A glutamate projects from a helix of the target, a PemK/MazF family toxin from Chloroflexota, amid charged side chains and small hydrophobic patches. The binder facing it is a nanobody, numbered sequentially along its chain rather than by an antibody scheme. Every structure and outcome here is computed, and none is measured.

Target: MRGNLKQQAKSQNGNRSNIGGVREARGNLLVCLSRNSAIPLLTGITIAPLTTRIRDIPSEVVLTPEEDGVPETCVVNTDNIQTIQKENLRGLITELSPVRMKEVMEAVRFSLGFDDFE

Starting nanobody: QVQLVESGGGLVQPGGSLRLSCAASGSISRSFRVGWYRQAPGEQRESVASMRKGGITAYADSVKGRFTISRDNAKNTVALQMNSLKPEDTAVYYCHATLLVDGEVRHYWGQGTQVTVSS

Predicted structure:
Amino acid sequence: MRGNLKQQAKSQNGNRSNIGGVREARGNLLVCLSRNSAIPLLTGITIAPLTTRIRDIPSEVVLTPEEDGVPETCVVNTDNIQTIQKENLRGLITELSPVRMKEVMEAVRFSLGFDDFE
Amino acid sequence: QVQLVESGGGLVQPGGSLRLSCAASGSISRSFRVGWYRQAPGEQRESVASMRKGGITAYADSVKGRFTISRDNAKNTVALQMNSLKPEDTAVYYCHATLLVDGEVRHYWGQGTQVTVSS
Repeated sequence: MRGNLKQQAKSQNGNRSNIGGVREARGNLLVCLSRNSAIPLLTGITIAPLTTRIRDIPSEVVLTPEEDGVPETCVVNTDNIQTIQKENLRGLITELSPVRMKEVMEAVRFSLGFDDFE
Repeated sequence: QVQLVESGGGLVQPGGSLRLSCAASGSISRSFRVGWYRQAPGEQRESVASMRKGGITAYADSVKGRFTISRDNAKNTVALQMNSLKPEDTAVYYCHATLLVDGEVRHYWGQGTQVTVSS
């Protein structure tokens, strides 16, 4: 996929754009959710893991190699949001397009119960 | 098997409106995602608007507030209401859907409909 080639070319300096980036940590793929302005200030980073188990529910966003540049078809699981140490993040695999990242953030909104609170 | 057919494209003046419609030959009510993409000459195809399960929508920044995606389950159609059109919206617009078929995600595309915004 063309996106993967671009992501492989990014150096360590390319890692400074973290929101919406798909990265690896401890053998697992994840998408970074922390706002870019907070990342230099915090030791942790908020992420949603990627998983190949597709449940077809609103809290999951299906990613594909063809559209998103991930290694295989998977989902962003926003029901399992976590904070991890920034030092555990590895290099950028791909970066979700703006519309795709908006879909992820809407799934986060759903998972965090915003509709139940408003 | 799903076939998608777009309609509603055409020539319109800046500031005008168009409504695109996408008719599906098979049910798309079970799709993970339906949406609209566009491609201008020499450009990459880009997502314009999408709707996921539960009616959750997303829009490109360039069209947010001007375009509205909607779905009519009774007619098995997806629509894109396009208001306040600008010359930069000129492109071929494609209807798109994804479904899970036998454990694999399948992509379905329409043939495209031309939208031209020009004085």

All substitutions are in the binder, and each design is built on the running best and compared with it.

T98, in CDR3, has no steady contact with the target. If we swap in T98L, does the binder hold on any differently?

Prediction: Yes, it holds on better. Leucine rests against the target's V62 and T64, probably bridging a gap that threonine leaves open. T98L is carried forward.

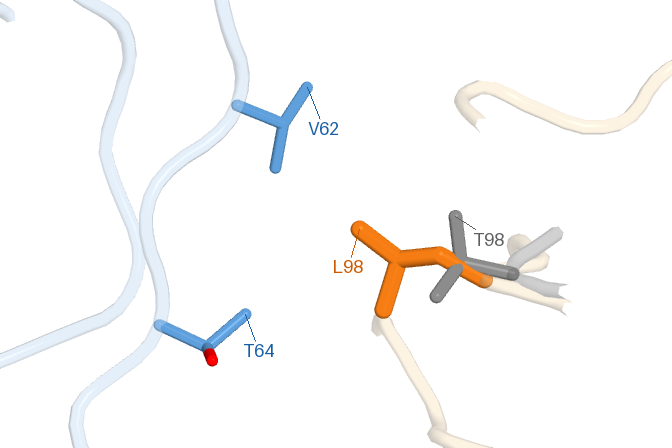
T98L beside the target's V62 and T64, with the old side chain gray, the new one orange and target residues blue. These views use one predicted model apiece and draw its polar contacts as dashes; some don't hold up in repeat predictions, and the text doesn't count them.

G54, in CDR2, grazes the target's P58. Is G54S beneficial, detrimental or neutral?

Prediction: Strongly detrimental. No reliable binding pose emerges. The contacts do not explain this, though the loop, with its present side chains, may need glycine's flexibility.

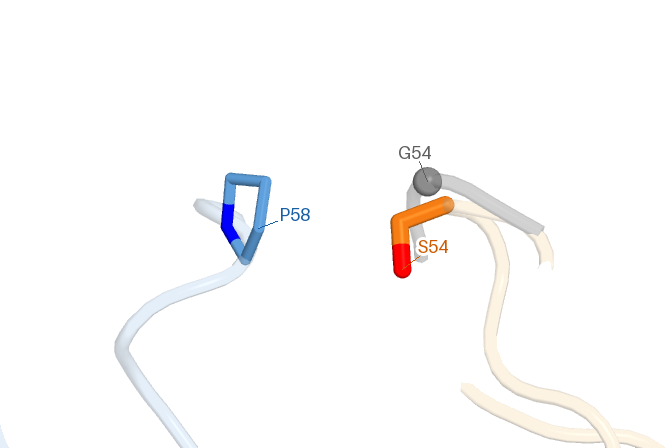
G54S beside the target's P58.

The binder's R52 hydrogen-bonds to the target backbone at P58, E60 and E103. Its neighbor K53 forms a salt bridge with the target's D56, and L98 covers V62 and T64. Do R52K, K53L and L98F together make a better, worse or equivalent binder?

Prediction: A far worse binder, with no dependable pose. Lost polar contacts or added bulk could be responsible, but no single substitution can be blamed.

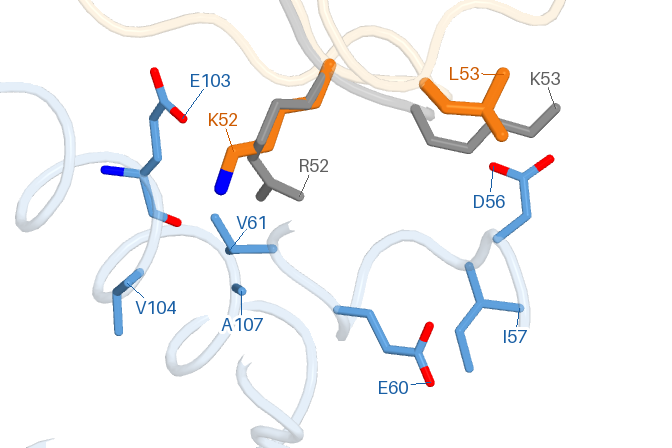
R52K and K53L laid onto the earlier pose, near target residues including D56, E60 and E103.

Alongside R52 and its backbone bonds, CDR2 has T57 brushing the target's E106 and A58 lying against K102 and E103. Does the combination R52H, T57Y and A58P change the binder's hold?

Prediction: Yes, it loses hold badly, and its placement becomes uncertain. Histidine lacks arginine's reach and proline may distort the strand, but their effects cannot be separated.

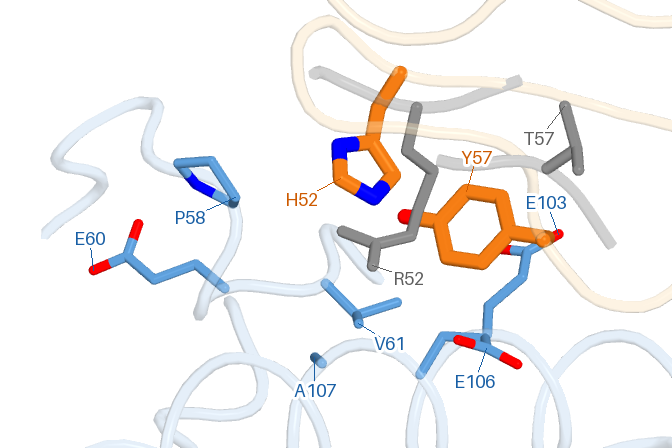
R52H and T57Y laid onto the earlier pose, near target residues including P58, E103 and E106.

Besides pairing with the target's D56, K53 lies along I57 and P58. Which label fits K53G: beneficial, detrimental or neutral?

Prediction: Strongly detrimental, leaving no credible pose. Glycine gives up both the positive charge and the hydrocarbon stem, which probably hold CDR2 against this target loop.

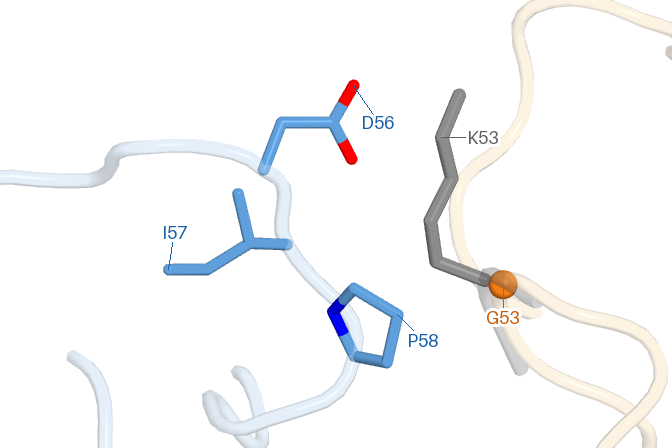
K53G laid onto the earlier pose, near the target's D56, I57 and P58.

R30, in CDR1, makes no lasting contact with the target. Is the R30S design better, worse or equivalent?

Prediction: Equivalent. Serine only skims the target's D56, so this position seems peripheral. The running best keeps R30.

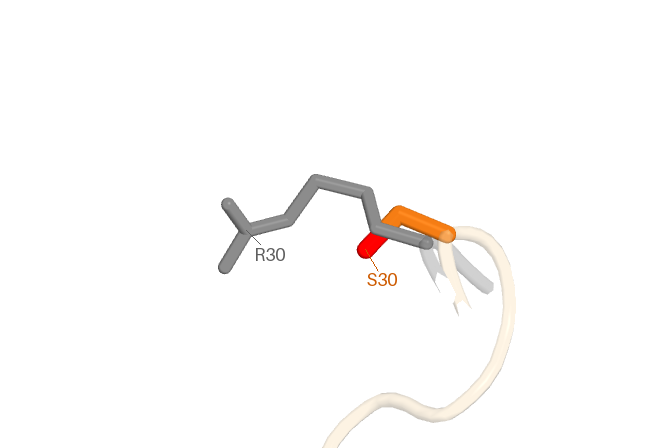
R30S, with no target residue close enough to be drawn.

R33, also in CDR1, forms salt bridges with the target's E67 and E103, despite sitting near the like-charged R100. With R33W, does the binder hold on any differently?

Prediction: Yes, much less well, and no trustworthy pose is found. A bulky, neutral ring probably cannot replace a flexible cation among these carboxylates.

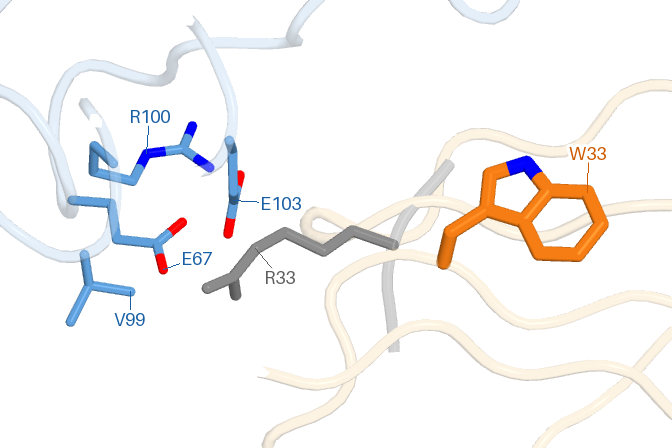
R33W near the target's E67, V99, R100 and E103.

The ring of F32 in CDR1 sits against the target's I54, D56 and V62. Would you call F32R beneficial, detrimental or neutral?

Prediction: Detrimental. Arginine gains a salt bridge with the target's D56 and a hydrogen bond to the R55 backbone. It keeps V62 but leaves I54, and the binder's L98 loses T64. The polar gains apparently do not repay the lost hydrophobic fit.

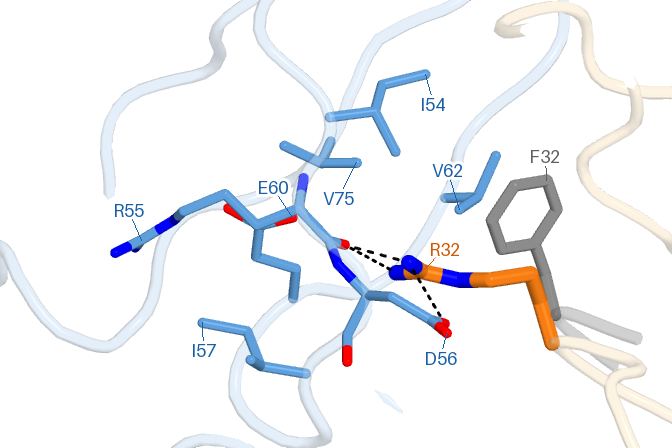
F32R among target residues including I54, R55, D56 and V62.

In addition to its backbone hydrogen bonds, R52 leans on the target's V61 and E103. Does R52N alone give a better, worse or equivalent binder?

Prediction: A worse binder. Asparagine merely grazes the target's P58. Short and polar, it seems to supply neither the hydrogen bonds nor the nonpolar contact.

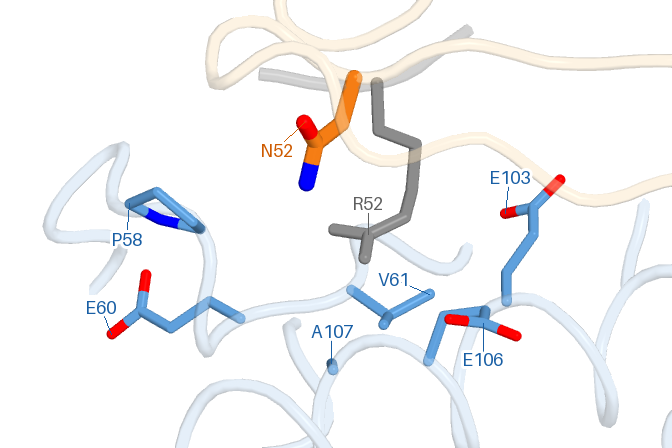
R52N near target residues including P58, V61 and E103.

Y59, in CDR2, lightly touches the target's V99 and K102. If we swap in Y59R, does the hold change?

Prediction: Not really. Arginine makes the same faint contacts, suggesting that neither side chain contributes much. Y59 stays.

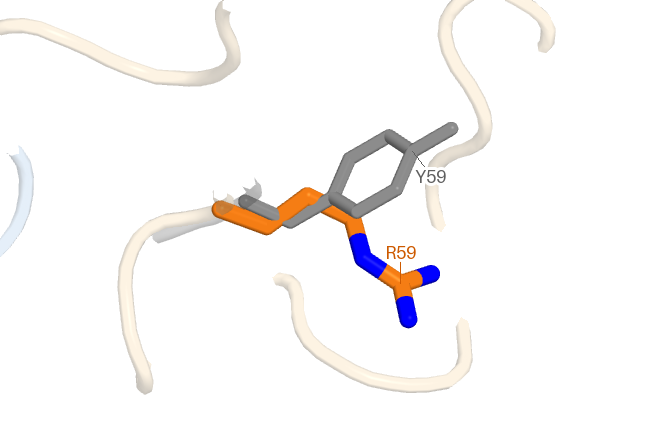
Y59R, with no target residue close enough to be drawn.

F32 covers the target's I54, D56 and V62, R52 bonds to the target backbone, and G54 lies just by P58. Taken together, are F32Y, R52L and G54S beneficial, detrimental or neutral?

Prediction: Beneficial. Tyrosine keeps phenylalanine's contacts, leucine lies against the target's E103, and serine settles onto P58. The binder's I56 also reaches A107, although R33 loses its salt bridge to E67 and K53 its close fit against D56.

G54S is strongly detrimental alone, so its effect evidently depends on context. Perhaps replacing R52 lets CDR2 settle in a way that accommodates serine. No one substitution can take the credit, and all three are carried forward.

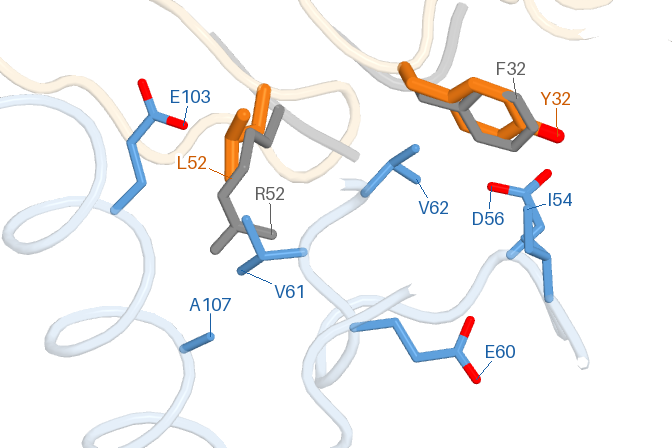
R52L and F32Y among target residues including I54, D56, V62 and E103.

Y32 now covers the target's I54, D56 and V62, R33 pairs with E103, and A58 is in light contact with V99, K102 and E103. Is a design with Y32V, R33H and A58W better, worse or equivalent?

Prediction: Far worse, with no convincing pose. Losing R33's charge echoes R33W, but the missing ring at 32 or the bulk at 58 could matter as much.

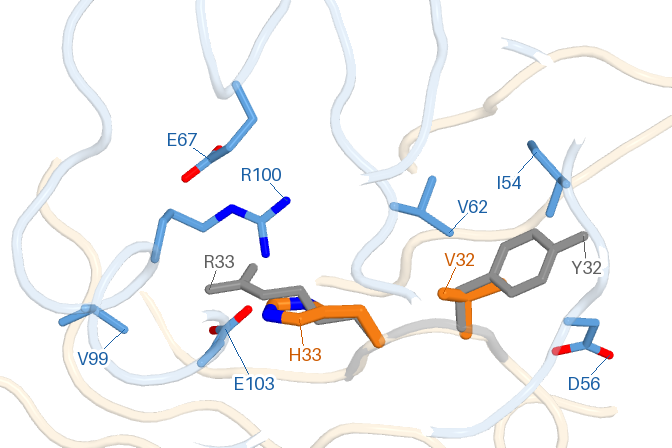
R33H and Y32V laid onto the earlier pose, near target residues including I54, V62 and E103.

A58 skirts the target's helix, the Y59 backbone hydrogen-bonds to its K102, and L98 rests on V62 and T64. With A58V, Y59G and L98Q, does the binder hold on differently?

Prediction: Yes, its hold is much weaker and no pose is well supported. Glycine may loosen the strand, valine may crowd it, or glutamine may spoil a hydrophobic contact. This design cannot tell us which.

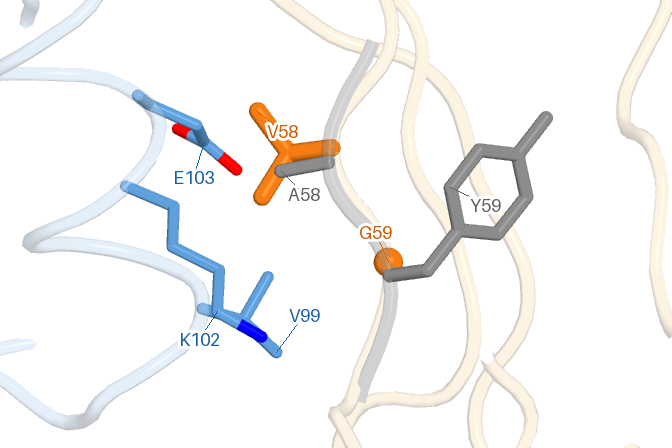
A58V and Y59G laid onto the earlier pose, near the target's V99, K102 and E103.

The binder's L100, in CDR3, has no stable target contact. Is L100R beneficial, detrimental or neutral?

Prediction: Beneficial. Arginine only brushes the target's I54, too little to explain the gain. Replacing an apparently exposed leucine with a charged residue may help. L100R is carried forward.

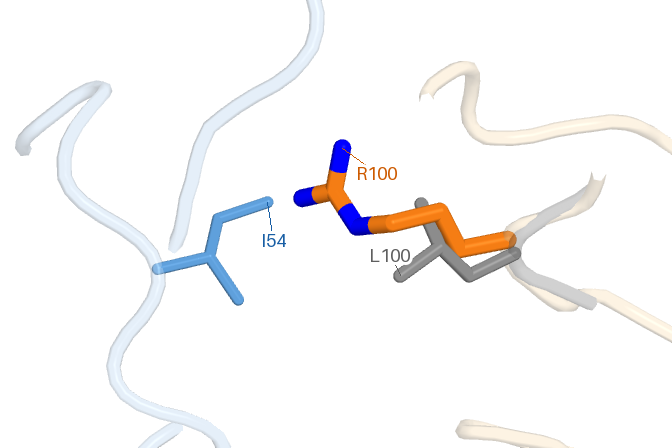
L100R beside the target's I54.

Y32 still lies across the target's I54, D56 and V62. Does Y32W make a better, worse or equivalent binder?

Prediction: A worse binder. Tryptophan keeps I54 and V62 and hydrogen-bonds to D56. Despite new polar contacts elsewhere, the binder's R33 no longer fits against E103, and its H107 loses a hydrogen bond to T64. The larger ring may nudge the interface out of register.

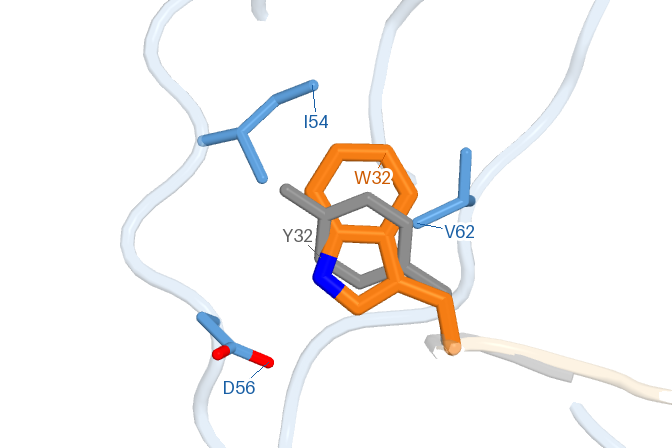
Y32W beside the target's I54, D56 and V62.

The binder's I56, in CDR2, rests on the target's E106 and A107. Does swapping in I56F alter the hold?

Prediction: Not really. Phenylalanine lies along the target's K102, E103 and E106 instead. The binder's R45 gains a salt bridge with E66 while its S54 leaves P58, among other exchanges that seem to cancel. I56 stays.

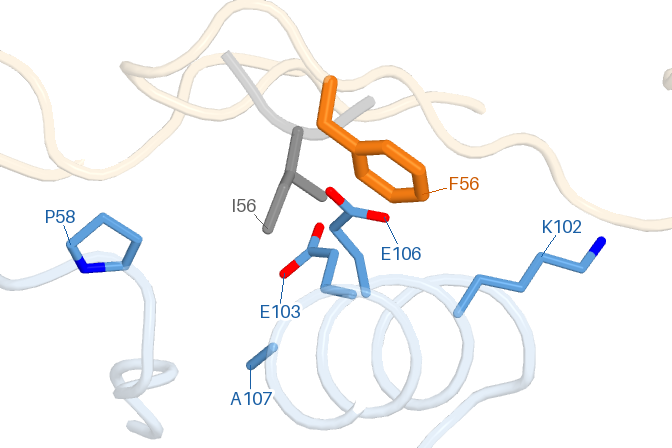
I56F near target residues including K102, E103 and E106.

S50, in CDR2, hydrogen-bonds to the target's E103. Which label suits S50D: beneficial, detrimental or neutral?

Prediction: Strongly detrimental. Aspartate forms a salt bridge with the target's R100 but presses a negative charge against E103. The pose shifts, breaking the binder's K53 salt bridge to D56 and its Y59 backbone bond to K102. Repulsion from E103 is the likely cause.

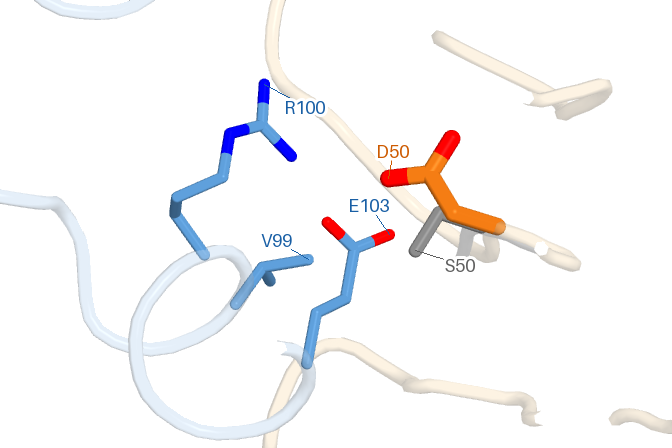
S50D near the target's V99, R100 and E103.

The best design overall carries F32Y, R52L, G54S, T98L and L100R. It is predicted to bind far better than the starting nanobody, with a confidently modelled interface.

Final nanobody: QVQLVESGGGLVQPGGSLRLSCAASGSISRSYRVGWYRQAPGEQRESVASMLKSGITAYADSVKGRFTISRDNAKNTVALQMNSLKPEDTAVYYCHALLRVDGEVRHYWGQGTQVTVSS

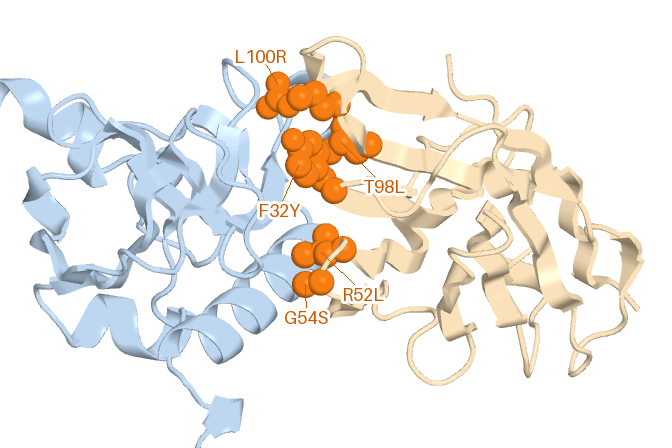
The final complex, with the target pale blue, the binder pale orange and side chains that differ from the start shown as orange spheres.

The predictions favor a binder that meets the target's E103 with a positive charge at 33 and a small, neutral hydrogen-bond donor at 50. They favor lysine at 53 for the target's D56, a single aromatic ring at 32 over I54 and V62, and leucine at 98 against V62 and T64. Leucine at 52 and serine at 54 are supported only together with Y32, and arginine at 100 is favored for unclear reasons. Binder positions 30, 56 and 59 tolerate the single substitutions tried.

The predictions argue against an acid at 50, tryptophan at 32 or 33, arginine at 32, asparagine at 52, glycine at 53, and serine at 54 on its own. On this target, a new salt bridge is not expected to help if it costs hydrophobic fit or crowds E103 with like charge.